Side-chain substitutions in a minibinder against a bacterial antibiotic biosynthesis monooxygenase

Target monooxygenase: MKPYVSVLQLRSPPDRRAEAIAQFMQRGVLQICRDAVPGFLSGCLLQSQDDPDLACVICEWTDRAAFEQWMCSPLRSPDEPDRLFELSGRSALFELVEELHR

Starting 86-residue minibinder: SRRRLRRRVERLRDLLAEVRERYERTGRLSAADRAVIREIYELLEDNRGDGIPAADDVDRLSDEDLGRSIEAYGNFLEYLLEDRLR

The site comprised a target helix bearing Arg64, Glu68, Gln69, Met71 and Cys72, together with loop residues including Pro74, Arg76, Leu87 and Arg90. The binder faced it with helix 2, the following loop and helix 4.

All structures and binding outcomes here were computed, and none was tested by experiment. Each variant was made from and compared with the template, meaning the best design up to that point.

1. The substitution L44Y replaced a leucine in binder helix 2 that rested against target Cys72. It was predicted to weaken binding greatly. The variant had no reliable bound position, suggesting that a bulky phenol ring did not fit the space leucine had filled.

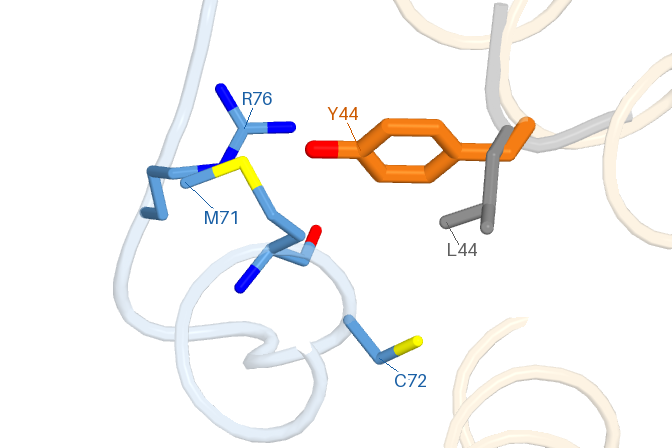
L44Y is superposed on the template pose, with the old side chain gray, the new one orange, and target Met71, Cys72 and Arg76 blue. Only one of the repeated predictions is pictured each time, with dashes for its possible hydrogen bonds; a bond that most other predictions lack is treated as absent in the text.

2. In binder helix 4, Y73A removed a ring that only grazed target Glu68 and Cys72. Predicted binding weakened sharply, and the binder could not be placed with confidence. Such light contacts did not explain the loss, although the ring may have supported the binder's own fold.

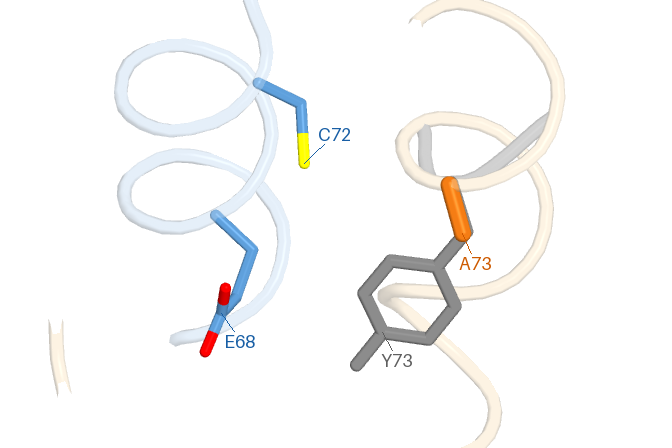
Y73A is overlaid on the template pose beside target Glu68 and Cys72.

3. This variant combined D50W and S69Y. The binder's loop residue Asp50 had touched target Leu87 and hydrogen-bonded through its backbone to target Arg76, while Ser69 of helix 4 lay against target Glu68. The pair was predicted to weaken binding severely. No dependable complex emerged. Either large ring might have crowded the interface, but their effects could not be separated.

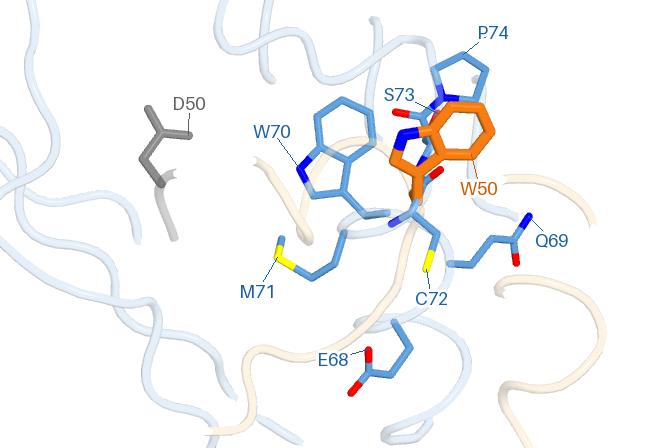
D50W is superposed on the template pose, with target residues Glu68 through Pro74.

4. F76T exchanged a helix 4 phenylalanine, which covered target Cys72, for threonine. Binding was predicted to be far weaker, and the binder's placement became uncertain. A small, polar side chain probably could not replace the ring's broad hydrophobic surface.

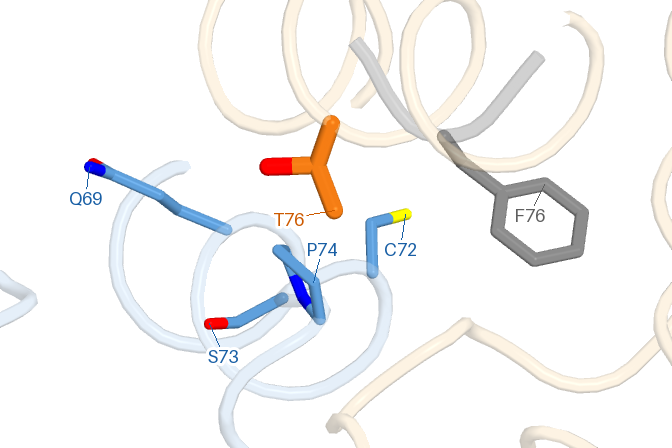
F76T is overlaid on the template pose near target Gln69, Cys72, Ser73 and Pro74.

5. I52V trimmed one carbon from a binder loop residue in contact with target Met71. The substitution was predicted to strengthen binding, and this variant became the template. Val52 kept the contact, while neighboring Pro53 lost its hold on target Phe67. The contacts offered no clear reason for the gain, though the smaller residue may have let the loop settle more easily.

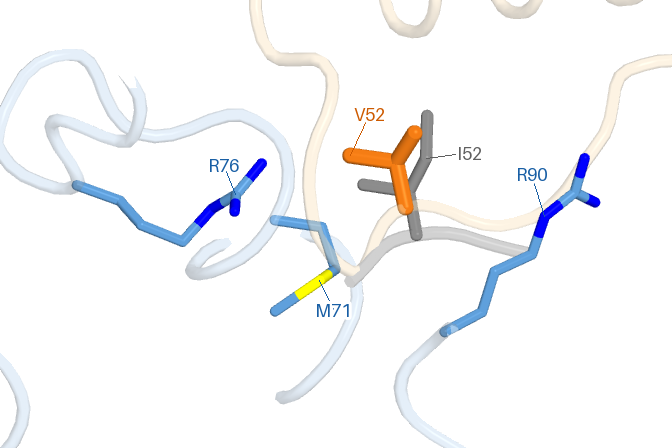
I52V is shown with target Met71, Arg76 and Arg90.

6. R48Y altered a helix 2 arginine that hydrogen-bonded to the target backbone at Ser73 and Arg76 and touched target Pro78, with its positive charge close to that of Arg76. Modelled binding strengthened, so Tyr48 was carried forward with Val52. The tyrosine retained the bond to Ser73 and lay against Arg76 and Pro78. Relief of repulsion between the arginines was a likely cause.

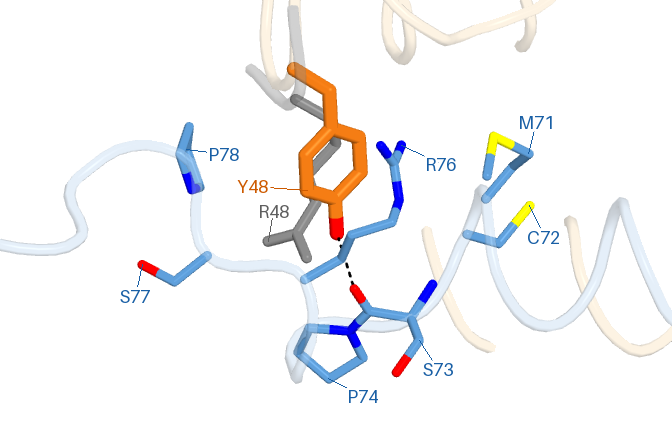
R48Y appears beside target Ser73, Arg76, Pro78 and their neighbors.

7. A72V enlarged the helix 4 alanine that sat against target Cys72. The prediction was a large weakening of binding. The binder adopted a different pose, in which Val72 met target Gln69 instead. A branched side chain was probably too bulky where the two helices came together.

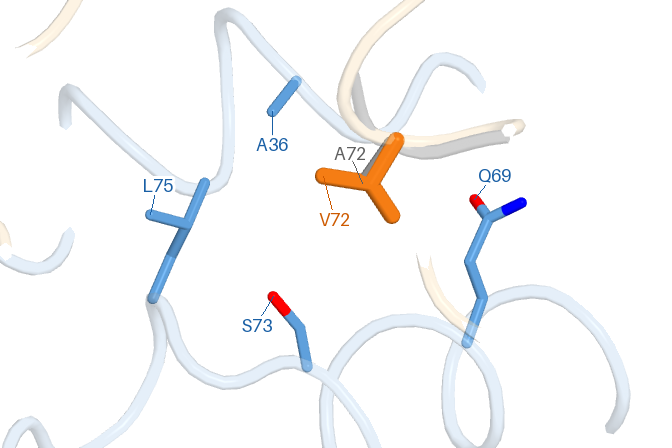
A72V is shown with the template superposed on the variant's pose, near target Ala36, Gln69, Ser73 and Leu75.

8. L44F placed phenylalanine at the helix 2 position where leucine met target Cys72. It was predicted to weaken binding drastically, and no convincing pose was found. Since tyrosine had behaved likewise, the size or flatness of the ring seemed a likelier cause than tyrosine's hydroxyl.

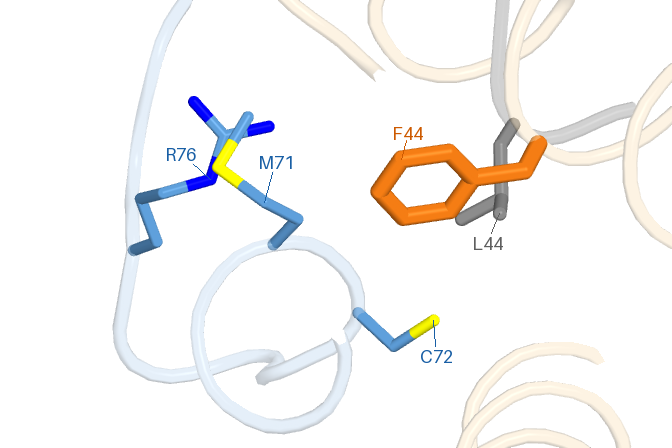
L44F is drawn with target Met71, Cys72 and Arg76.

9. Tyr79 of binder helix 4 lay against target Pro74, and Y79L made it aliphatic. This greatly weakened predicted binding and left the complex poorly defined. Aromatic faces stack favorably on proline rings, an interaction that leucine presumably could not reproduce.

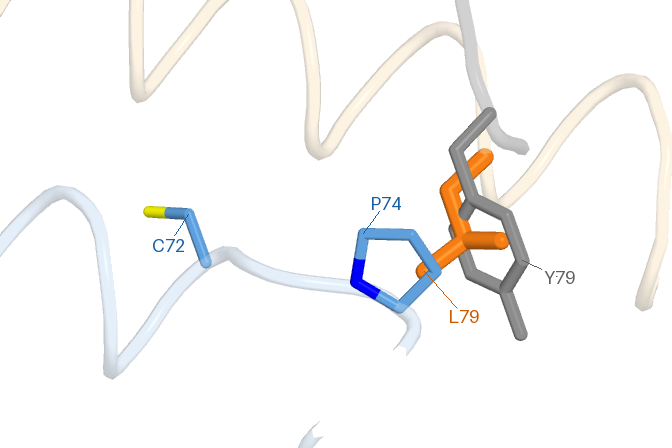
Y79L is shown near target Cys72 and Pro74.

10. A72Q put a long, polar side chain in place of the binder alanine facing target Cys72. Computed binding became much weaker. The pose shifted, Gln72 touched target Gln69, and binder Asp50 parted from target Leu87. Together with the valine result, this suggested that there was room for little more than a methyl group.

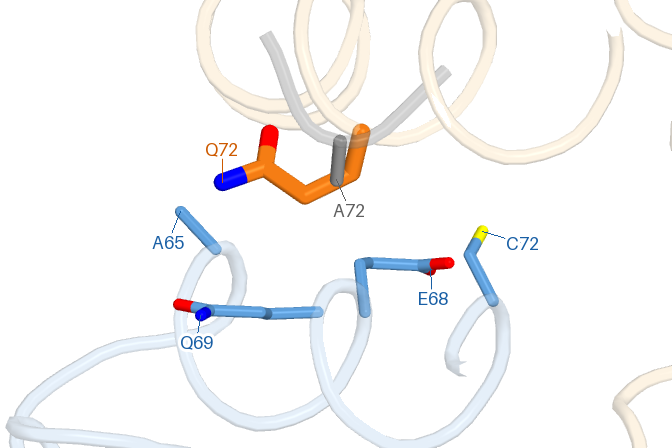
A72Q appears with target Ala65, Glu68, Gln69 and Cys72.

11. Y79F removed only the hydroxyl from the binder ring resting on target Pro74. It was predicted, with some uncertainty, to weaken binding. Phe79 still met the proline, so the contacts did not account for the difference. The hydroxyl may have suited a partly solvent-exposed position.

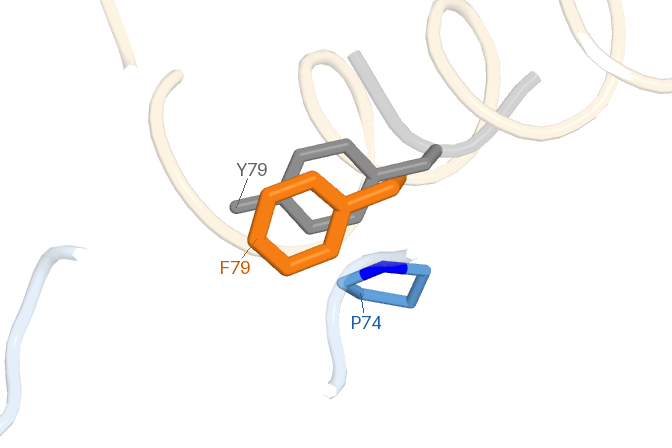
Y79F is drawn beside target Pro74.

12. G51Q added a side chain to a binder loop glycine that, in this template, only brushed target Met71, Leu87, Gly89, Arg90 and Ser91. A severe weakening of binding was predicted. Gln51 hydrogen-bonded to target Arg76 and touched Leu87, but binder Asp50 lost its own contact with Leu87. The new interactions apparently did not compensate for disturbing a loop that relied on glycine's smallness or flexibility.

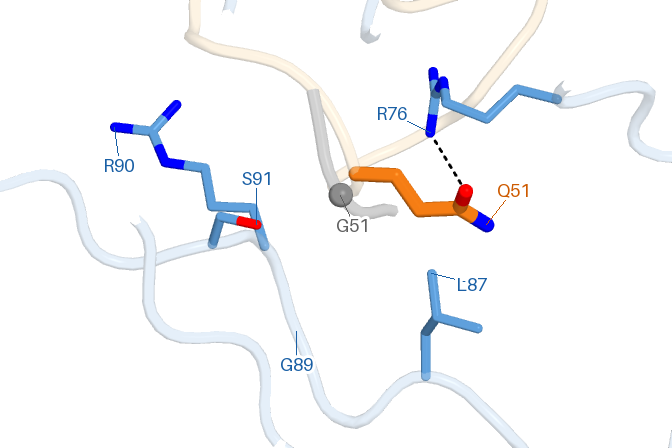
G51Q is shown among target Arg76, Leu87, Gly89, Arg90 and Ser91.

13. Y41M replaced the helix 2 tyrosine that hydrogen-bonded to target Glu68. The change was predicted to weaken binding greatly. Met41 made no lasting contact with the target, probably because it had no hydrogen-bond donor to offer the carboxylate.

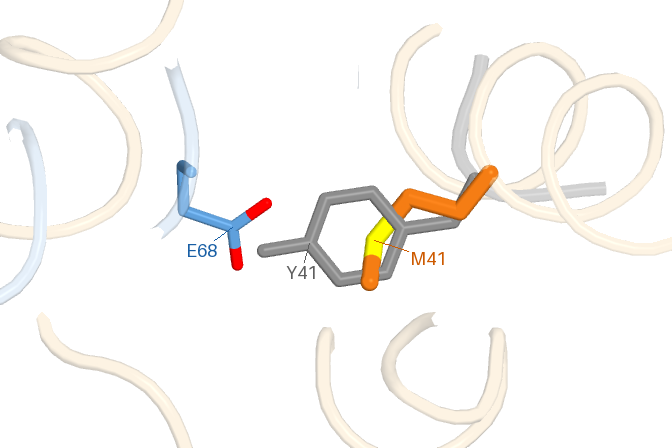
Y41M appears with target Glu68.

14. Y48D introduced a negative charge where binder Tyr48 had bonded to the backbone of target Ser73 and leaned on target Arg76 and Pro78. Predicted binding weakened. Asp48 formed a salt bridge with Arg76 and a hydrogen bond to target Ser77, but gave up the Ser73 and Pro78 contacts. Binder Val52 also lost a backbone hydrogen bond to target Arg90. These losses seemingly outweighed the charge pairing.

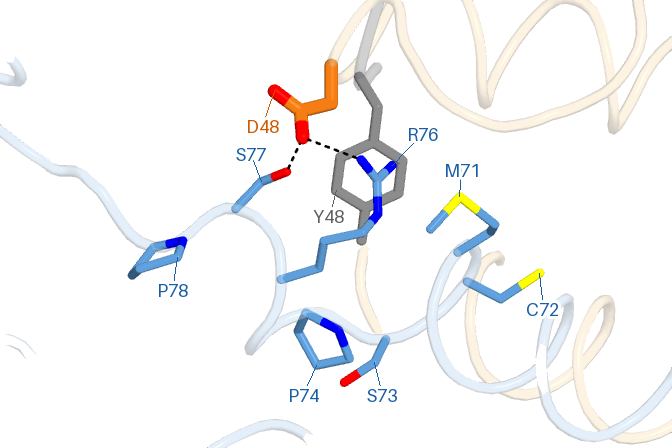
Y48D is drawn with target Ser73, Arg76, Ser77, Pro78 and nearby residues.

15. F76L substituted leucine for the helix 4 ring lying over target Cys72. Binding weakened sharply in the prediction, which yielded no trustworthy arrangement of the two chains. As neither threonine nor leucine had served, the position appeared to need the reach or aromatic face of phenylalanine.

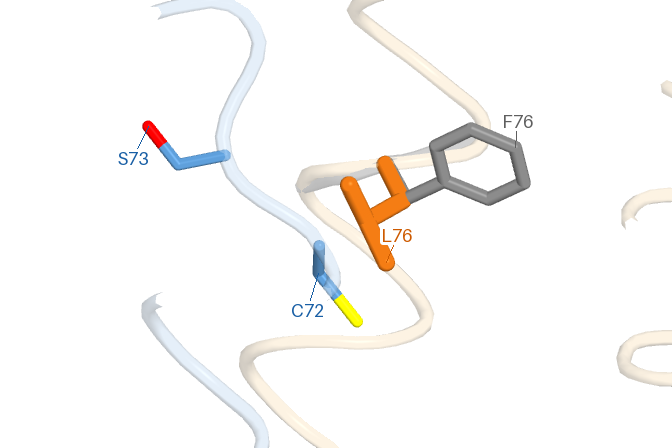
F76L is superposed on the template pose beside target Cys72 and Ser73.

16. Y48Q and L61I were made together. Binder Tyr48 had engaged target Ser73, Arg76 and Pro78, and the binder's loop residue Leu61 had rested on target Arg64. The combination was predicted to strengthen binding, and both substitutions were kept. Gln48 hydrogen-bonded to the target backbone at Met71 and Ser73 and, through its own backbone, to Arg76. Ile61 still touched Arg64. Elsewhere, binder Gly51 gained a backbone-to-backbone hydrogen bond with target Ser91, binder Asp65 bonded to target Tyr4, and binder Tyr73 settled against target Glu68. A neutral, flexible amide plausibly suited the exposed target backbone, but neither substitution was tried alone, so neither could be given the credit.

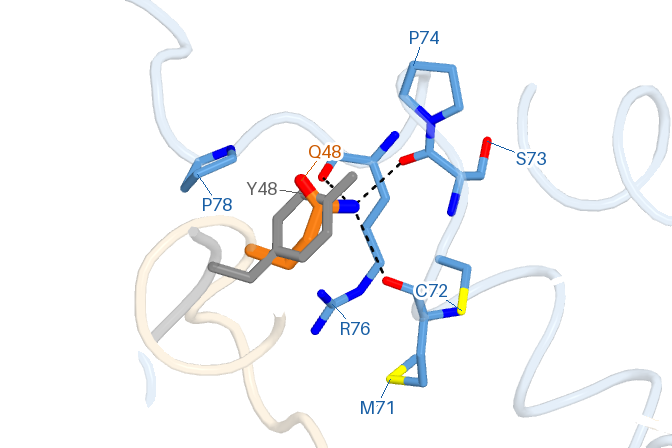
Y48Q is shown with target Met71, Cys72, Ser73, Pro74, Arg76 and Pro78.

Variant 16 was the best design overall. It differed from the start by R48Q, I52V and L61I, had a confidently modelled interface, and was predicted to bind far more strongly.

Final minibinder: SRRRLRRRVERLRDLLAEVRERYERTGRLSAADRAVIREIYELLEDNQGDGVPAADDVDRISDEDLGRSIEAYGNFLEYLLEDRLR

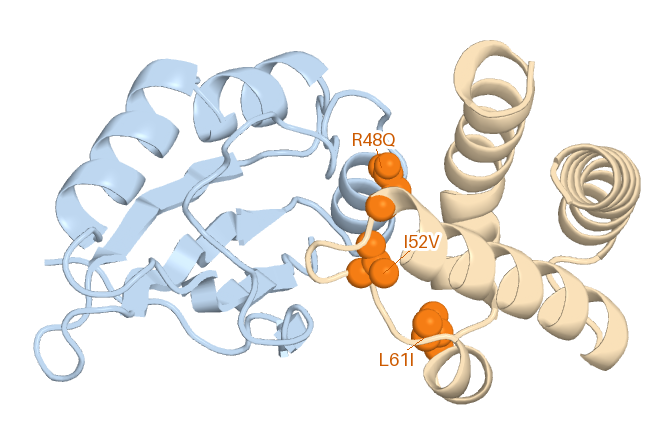
The final complex is shown with the target pale blue, the binder pale orange, and the side chains that differ from the start as orange spheres.

For this target, the predictions favored a close hydrophobic fit around Cys72, supplied by the binder's aliphatic Leu44, small Ala72 and aromatic Tyr73 and Phe76. On either side, they favored binder Tyr41 as a hydrogen-bond donor to target Glu68, and an aromatic ring at binder position 79, probably best as tyrosine, against target Pro74. At binder position 48, neutral residues that bonded to the target backbone fared better than arginine or aspartate, and the best design paired glutamine there with Ile61. In the binder loop, the preference was for glycine at 51 and valine at 52. The changes to avoid were rings at 44, larger residues at 51 or 72, and loss of the aromatic side chains at 41, 73, 76 or 79.